Side-chain substitutions in a minibinder against a Pseudomonas phage tail protein

The surface that the binder covers is a patch of short strands, loops and a small helix on a phage tail protein from an unclassified Pseudomonas. It mixes hydrophobic side chains with acidic and amide groups. The binder, a miniprotein of 94 residues, meets it with its third helix, its fourth helix and the loop between them. All structures and binding outcomes described here are computed, and none has been measured.

The target sequence is: MSIKLSPFRGDQPAPSVSTNGFALTINGEVFDFSPLQAGQALPATAVNSEWFTDEIIRAGDTLFVTLRLPYGLNPSDAVAFPEPILVTKAGTVKLPLDAGPDLAELPWPVDGEEAP

The starting binder sequence is: QSLIELIRLLIEKVEESDDPEREESIESLKIILEFVELMGEEEAADKRIYSQLSAIYSLLNDPKSNVKLNPPRYFSKLARYMRRKAERYKKANQ

Co-folded model of the target and the binder:
């Protein structure tokens, strides 16, 4: 599975994401795209979830999805310009991390530290 | 195989569903069908649109699928697109 990330400015925490085959679990909700056939492209507007953007594409045995990624006031480069995640094993997907929610509450950098 | 047959299958599948918005979806699908019939399948055929509709059908038709769909949003967008495409077709054939 290839997971592209589309960053957006938001105060919500990054989602918990795990995969198993053609299924994603996002914040405990399962999205099983195994019924998609090779060459099909499911529009994200047809999915009842705000986490999916762009099309969900099945090309051969690979599923391509794009998920929204929230970022805070001081995003890391990995969050601001995320690279696609290639997932070859079932399990938790490690997303790029912004600074913790506490940095999102500060009006300006007080410690001189940037988000990791 | 044909776009008209796929749209008719989608209408049947949506009618059978418990979706509280199924009437909105069916209205949009009937509008899409009307414009596809007006232009003919060869003119209306678009590999991407067929792929999108067949993807939705694959999910609706599989009893094991747990993906919550919101197809009236997509179907209304497609109906507007098909209206514009049919208008261009009529103009080009005058």

Every substitution is made in the binder. Each variant is built on and compared with the incumbent, the best design so far, which at first is the starting design.

Tyr74→Ala removes a fourth-helix ring that rests against the target's Pro43 and Ala46. The variant's predicted affinity stays about level with the incumbent's. Alanine touches target Thr45 and Ala46, while binder Arg48 loses its salt bridge to target Glu55. The ring appears dispensable, but with nothing gained the substitution is not kept.

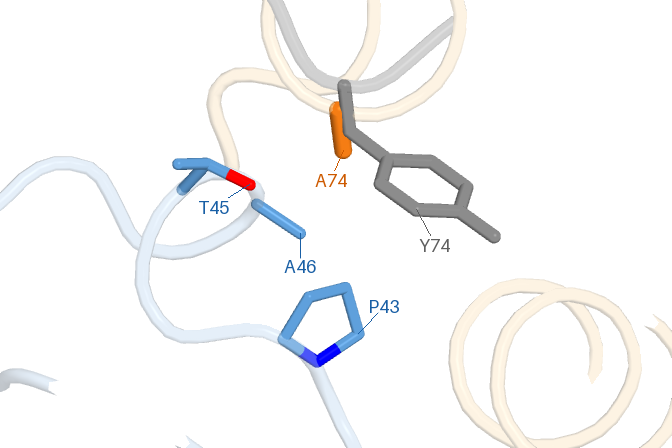
Tyr74→Ala, with the old side chain in gray, the new one in orange, and target Pro43, Thr45 and Ala46 in blue. The close-ups each come from a single predicted structure, whose polar contacts are dashed; the description keeps to bonds found in a majority of the models.

Lys30→Arg + Val67→Ile alters a second-helix lysine with no lasting target contact and a loop valine lying against target Phe31, Asp32 and Phe33. The change is predicted to be neutral for binding. Arginine likewise makes no lasting contact, and isoleucine meets the same residues as valine, so its extra carbon seems to add little.

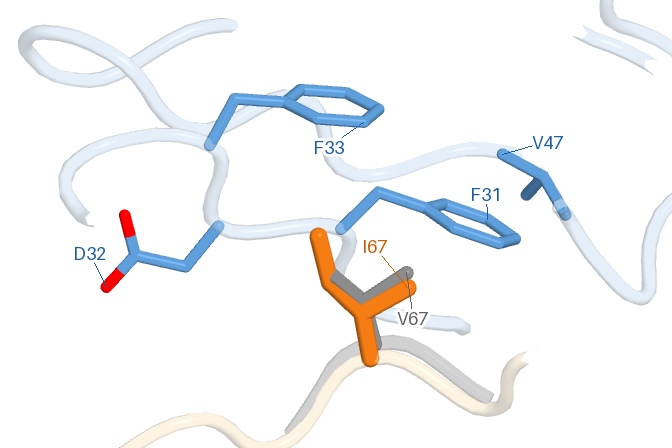
Val67→Ile beside target Phe31, Asp32, Phe33 and Val47.

Asn66→Ile replaces a loop residue that only grazes target Val30. In short, modelled binding is likely unchanged. Isoleucine does settle against Val30, but this hydrophobic contact may be too peripheral to matter.

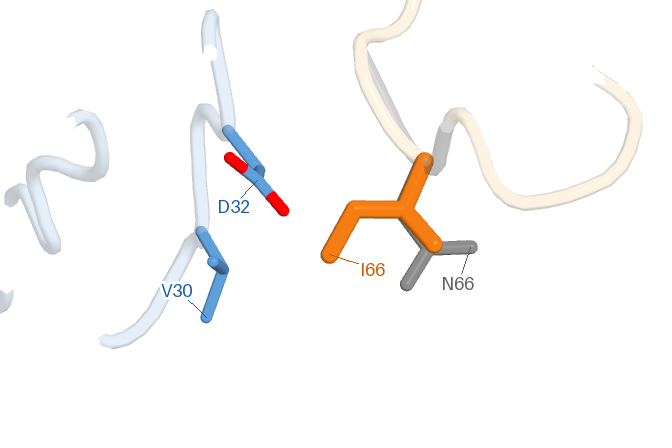
Asn66→Ile with target Val30 and Asp32.

Arg48→Ser shortens the third-helix residue that forms a salt bridge with target Glu55. The computed verdict is no appreciable difference. Serine has no stable contact with the target, which suggests that the bridge contributes little, as is common when water competes for both charges.

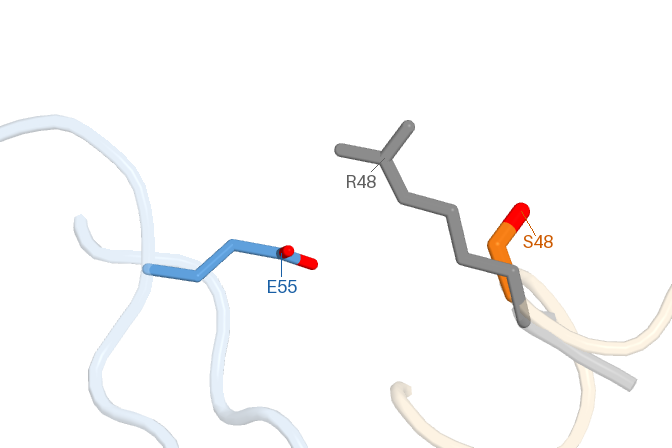
Arg48→Ser and target Glu55.

Asn70→His falls on a loop residue that touches target Asn48 and shares a backbone hydrogen bond with target Ala46. Its expected effect is to leave affinity unchanged. Histidine preserves both interactions, plausibly because a bond between backbones depends little on the side chain.

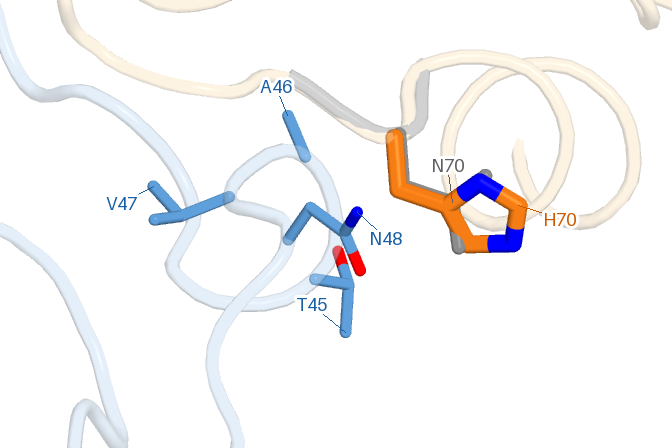
Asn70→His alongside target Thr45, Ala46, Val47 and Asn48.

Leu69→Phe enlarges a loop residue in marginal contact with target Ala46, Val47 and Asn48. The prediction flags a loss of affinity, and leucine stays. The ring presses against target Leu42, Ala46 and Val47, so closer contact is not necessarily better. The contacts do not explain the loss, although a rigid ring could strain the binder's loop.

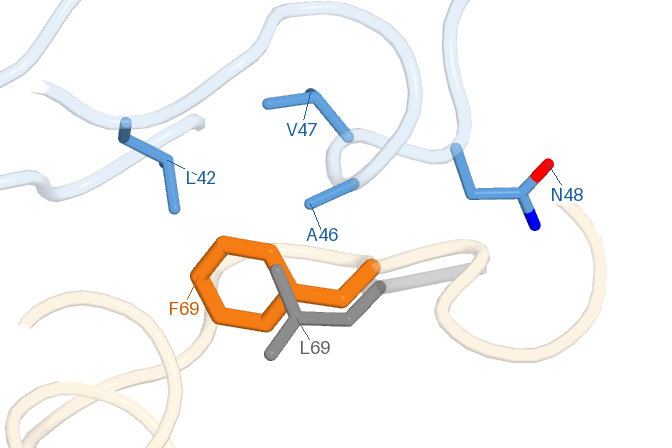
Leu69→Phe with target Leu42, Ala46, Val47 and Asn48.

Asp62→Glu lengthens an acidic loop residue lying against target Pro35. This variant's computed affinity is probably level with the incumbent's. Glutamate keeps both the charge and the proline contact, and binder Asn66 now rests on target Val30, a contact that again brings no evident benefit.

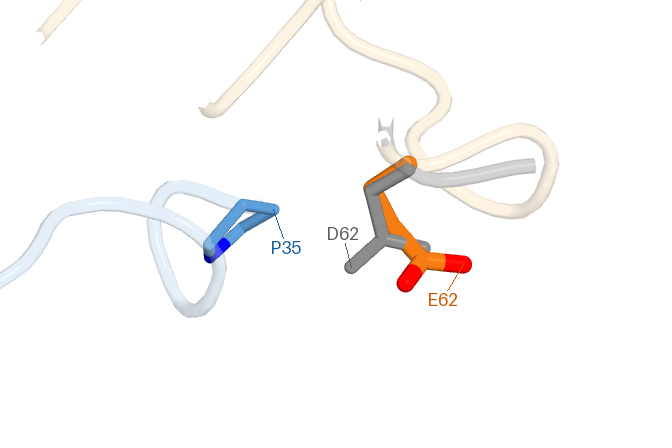
Asp62→Glu next to target Pro35.

Arg73→Leu removes a fourth-helix charge that brushes target Thr45 and Glu50. The substitution is neutral for predicted binding. Leucine only skims Thr45, and neither side chain seems engaged enough in this design to make a difference.

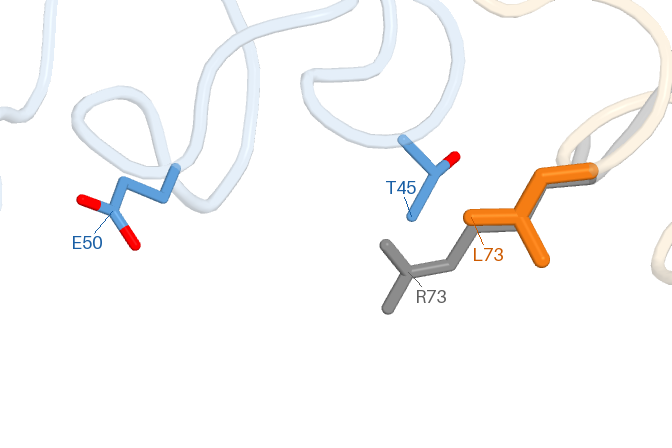
Arg73→Leu with target Thr45 and Glu50.

Gln52→Leu replaces a third-helix amide that lies against target Pro43 and hydrogen-bonds to target Glu55. Put briefly, predicted binding is far worse. The variant cannot be placed reliably on the target, so its contacts are unknown. Leucine cannot supply the side-chain hydrogen bond, and it may shield the target's carboxylate from water without offering a partner in return.

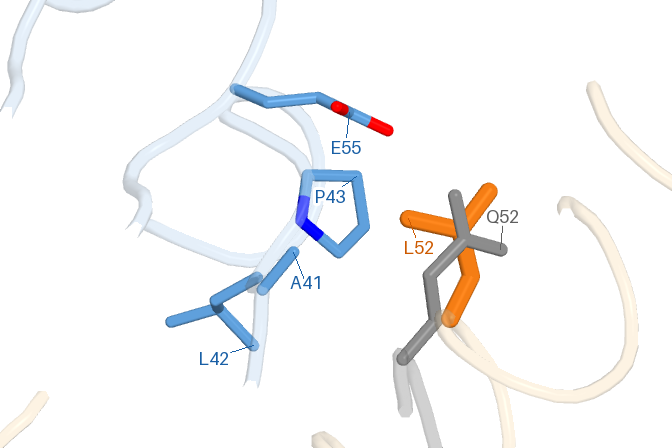
Gln52→Leu with target Ala41, Leu42, Pro43 and Glu55.

Leu69→Arg puts a charge where leucine lightly meets target Ala46, Val47 and Asn48. The computed verdict is much weaker binding, again without a dependable bound arrangement. Together with the phenylalanine result, this suggests that the position tolerates larger side chains poorly, and that a charge near hydrophobic groups adds to the cost. The starting design remains the incumbent.

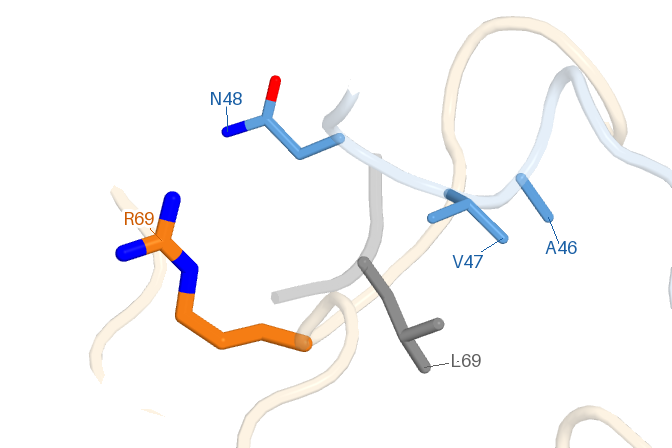
Leu69→Arg, with the variant laid onto the earlier design's pose, near target Ala46, Val47 and Asn48.

Gln52→His + Leu59→Phe changes the glutamine that contacts target Pro43 and Glu55, along with a third-helix leucine seated on target Pro35, Leu36 and Leu42. The pair raises predicted affinity and becomes the incumbent. Histidine retains the Pro43 contact and the Glu55 hydrogen bond and adds target Ala41, while phenylalanine keeps leucine's partners and reaches target Phe33. Elsewhere, binder Arg73 gains a hydrogen bond to the backbone of target Thr45, and binder Ser51 loses one to that of target Gly39. Fuller packing with the Glu55 bond preserved is a plausible cause, but neither substitution can be credited alone.

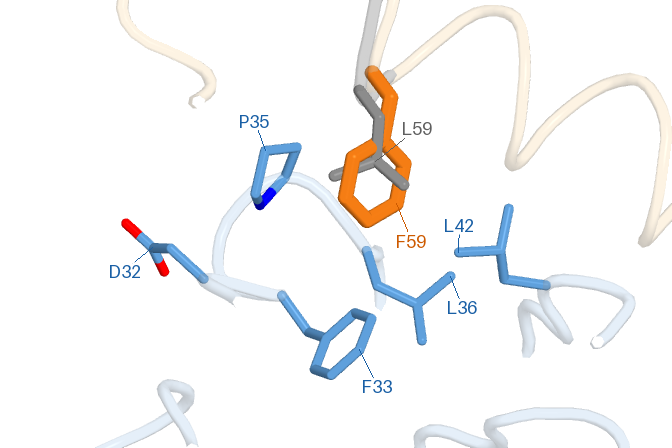
Leu59→Phe among target Asp32, Phe33, Pro35, Leu36 and Leu42.

Asn61→Ser alters a third-helix residue with no persistent target contact. The prediction signals essentially no effect on affinity. Serine also stays clear of the target, which probably accounts for the result.

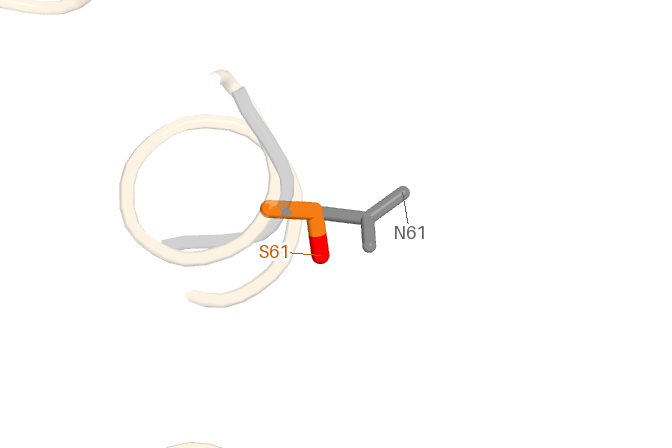
Asn61→Ser, with no target residue near enough to be drawn.

Ser51→Ile replaces a third-helix residue hydrogen-bonded to the backbone of target Ala41. The variant's affinity is expected to remain near the incumbent's. Isoleucine loses the bond but lies against target Gln40 and Ala41, so packing may roughly repay the polar interaction. Serine is retained.

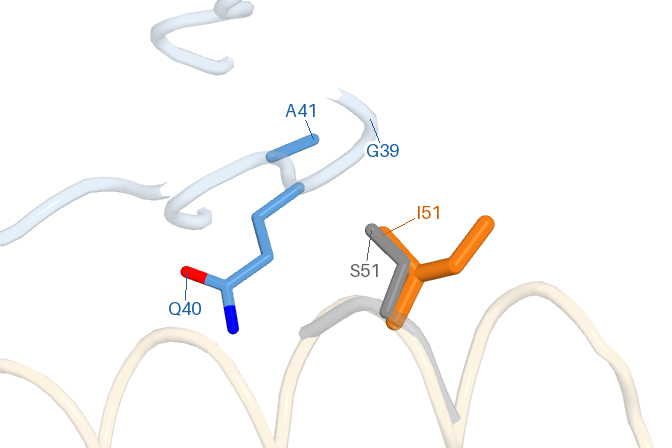
Ser51→Ile beside target Gly39, Gln40 and Ala41.

Pro71→Leu changes a residue at the start of the fourth helix that scarcely reaches target Ala46. The change helps modelled binding and is carried forward. Leucine makes no sustained target contact, so the contacts do not explain the gain. Releasing proline's backbone constraint might let the neighbouring loop and helix sit more favorably.

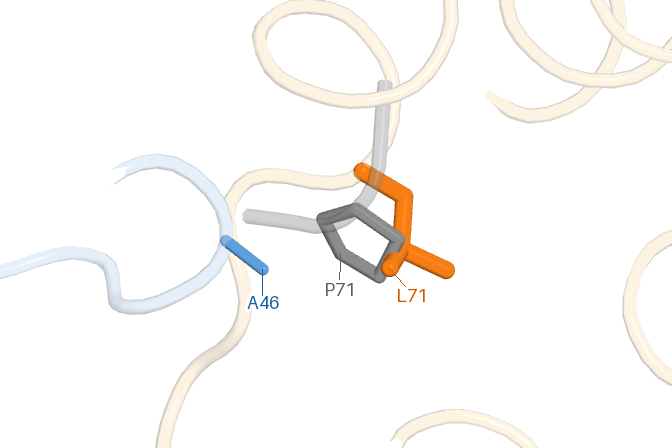
Pro71→Leu and target Ala46.

Val67→Ala + Arg73→Asn shortens two side chains. In the incumbent, valine rests on target Phe31, Asp32 and Phe33, while arginine lies against target Thr45, hydrogen-bonds to the backbone of Thr45 and Val47, and pairs with Glu50. In sum, predicted binding is likely unchanged, and the pair is not kept. Alanine merely grazes target Asp32, asparagine keeps only the Thr45 backbone bond, and binder Ile56 leaves target Ala46. Binder Lys68, however, now touches target Glu29 and Phe31 and forms a salt bridge with the former, which may offset these losses.

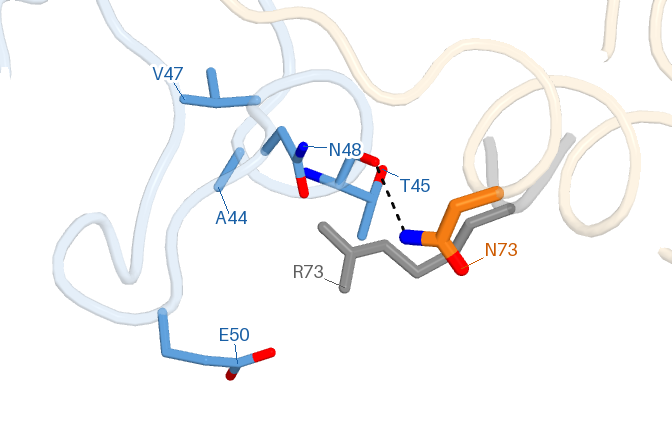
Arg73→Asn with target Ala44, Thr45, Val47, Asn48 and Glu50.

Leu69→Tyr replaces a leucine now in faint contact with target Ala46 and Asn48. The computed verdict is weaker binding, and the incumbent stands. Tyrosine engages those residues no more closely, and binder Ile56 loses its contact with target Ala46. As with phenylalanine and arginine, a larger side chain may disturb how the loop sits.

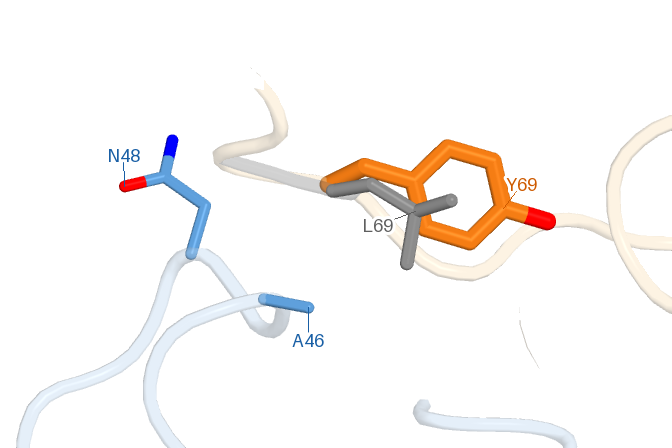
Leu69→Tyr near target Ala46 and Asn48.

Val67→Leu reshapes the loop residue lying on target Phe31, Asp32 and Phe33. Its effect is to raise predicted affinity, and the variant becomes the incumbent. Leucine contacts the two phenylalanines and no longer the aspartate. Isoleucine and alanine, each tested with a second substitution in an earlier design, gave no gain, so the benefit may come from shape: leucine branches farther from the backbone and may fit the aromatic patch better.

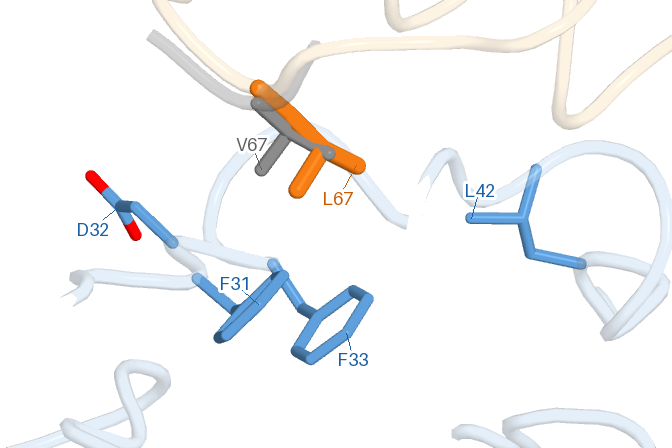
Val67→Leu, with the old binder laid onto the new pose, beside target Phe31, Asp32, Phe33 and Leu42.

Asn70→Leu replaces the residue that touches target Asn48 and bonds through its backbone to target Ala46. The prediction points to no real change in affinity, and asparagine stays. Leucine keeps both interactions and adds target Val47, while binder Leu69 meets target Leu42. Against this, binder Ile56 loses target Ala46, and binder Lys68 loses its backbone bond to target Asn48, so gains and losses may cancel.

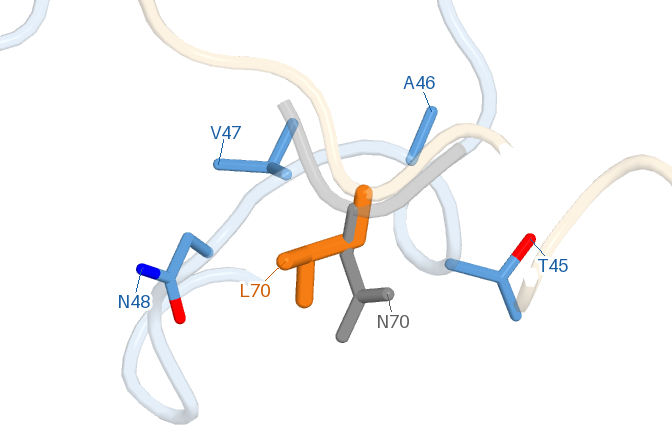
Asn70→Leu alongside target Thr45, Ala46, Val47 and Asn48.

The best design overall carries Gln52→His + Leu59→Phe + Val67→Leu + Pro71→Leu. It is predicted to bind far better than the starting design, and its interface is modelled with confidence.

Its sequence is: QSLIELIRLLIEKVEESDDPEREESIESLKIILEFVELMGEEEAADKRIYSHLSAIYSFLNDPKSNLKLNLPRYFSKLARYMRRKAERYKKANQ

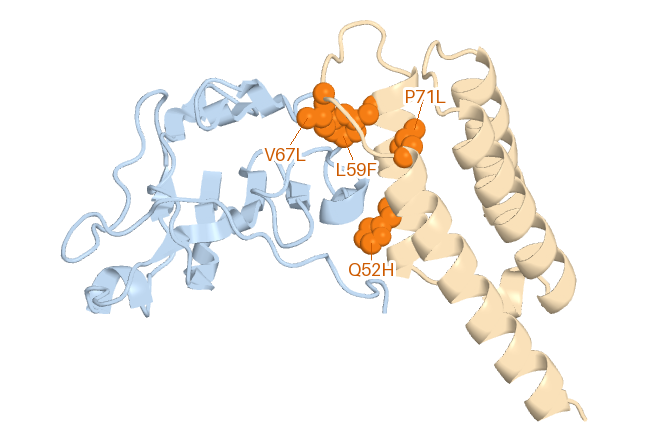
The whole final complex, with the target in pale blue, the binder in pale orange and the side chains that differ from the start as orange spheres.

The predictions favor a binder that covers the target's hydrophobic patch while satisfying the polar groups nearby. Binder Phe59 lies on target Phe33, Pro35, Leu36 and Leu42, and binder Leu67 on target Phe31 and Phe33. Binder position 52 appears to need a hydrogen-bonding partner for target Glu55, either glutamine or histidine, with the advantage of histidine and Phe59 known only as a pair. Leucine is preferred to proline at binder position 71, apparently for indirect reasons.

Hydrogen bonds run along the rest of the modelled interface. Binder Ser51, Ser54 and Ser58 engage the target strand at Gln40 and Ala41, and the backbones of binder Lys68 and Asn70 pair with target Asn48 and Ala46. Binder Ala55 and Ile56 add nonpolar contacts, although positions 54, 55, 56, 58 and 68 are untested. Binder positions 48, 51, 62, 66, 70, 73 and 74 accept the substitutions tried with little predicted effect, even where a salt bridge is lost. The predictions argue against a nonpolar leucine at position 52, and against an aromatic or long, charged side chain in place of the leucine at position 69.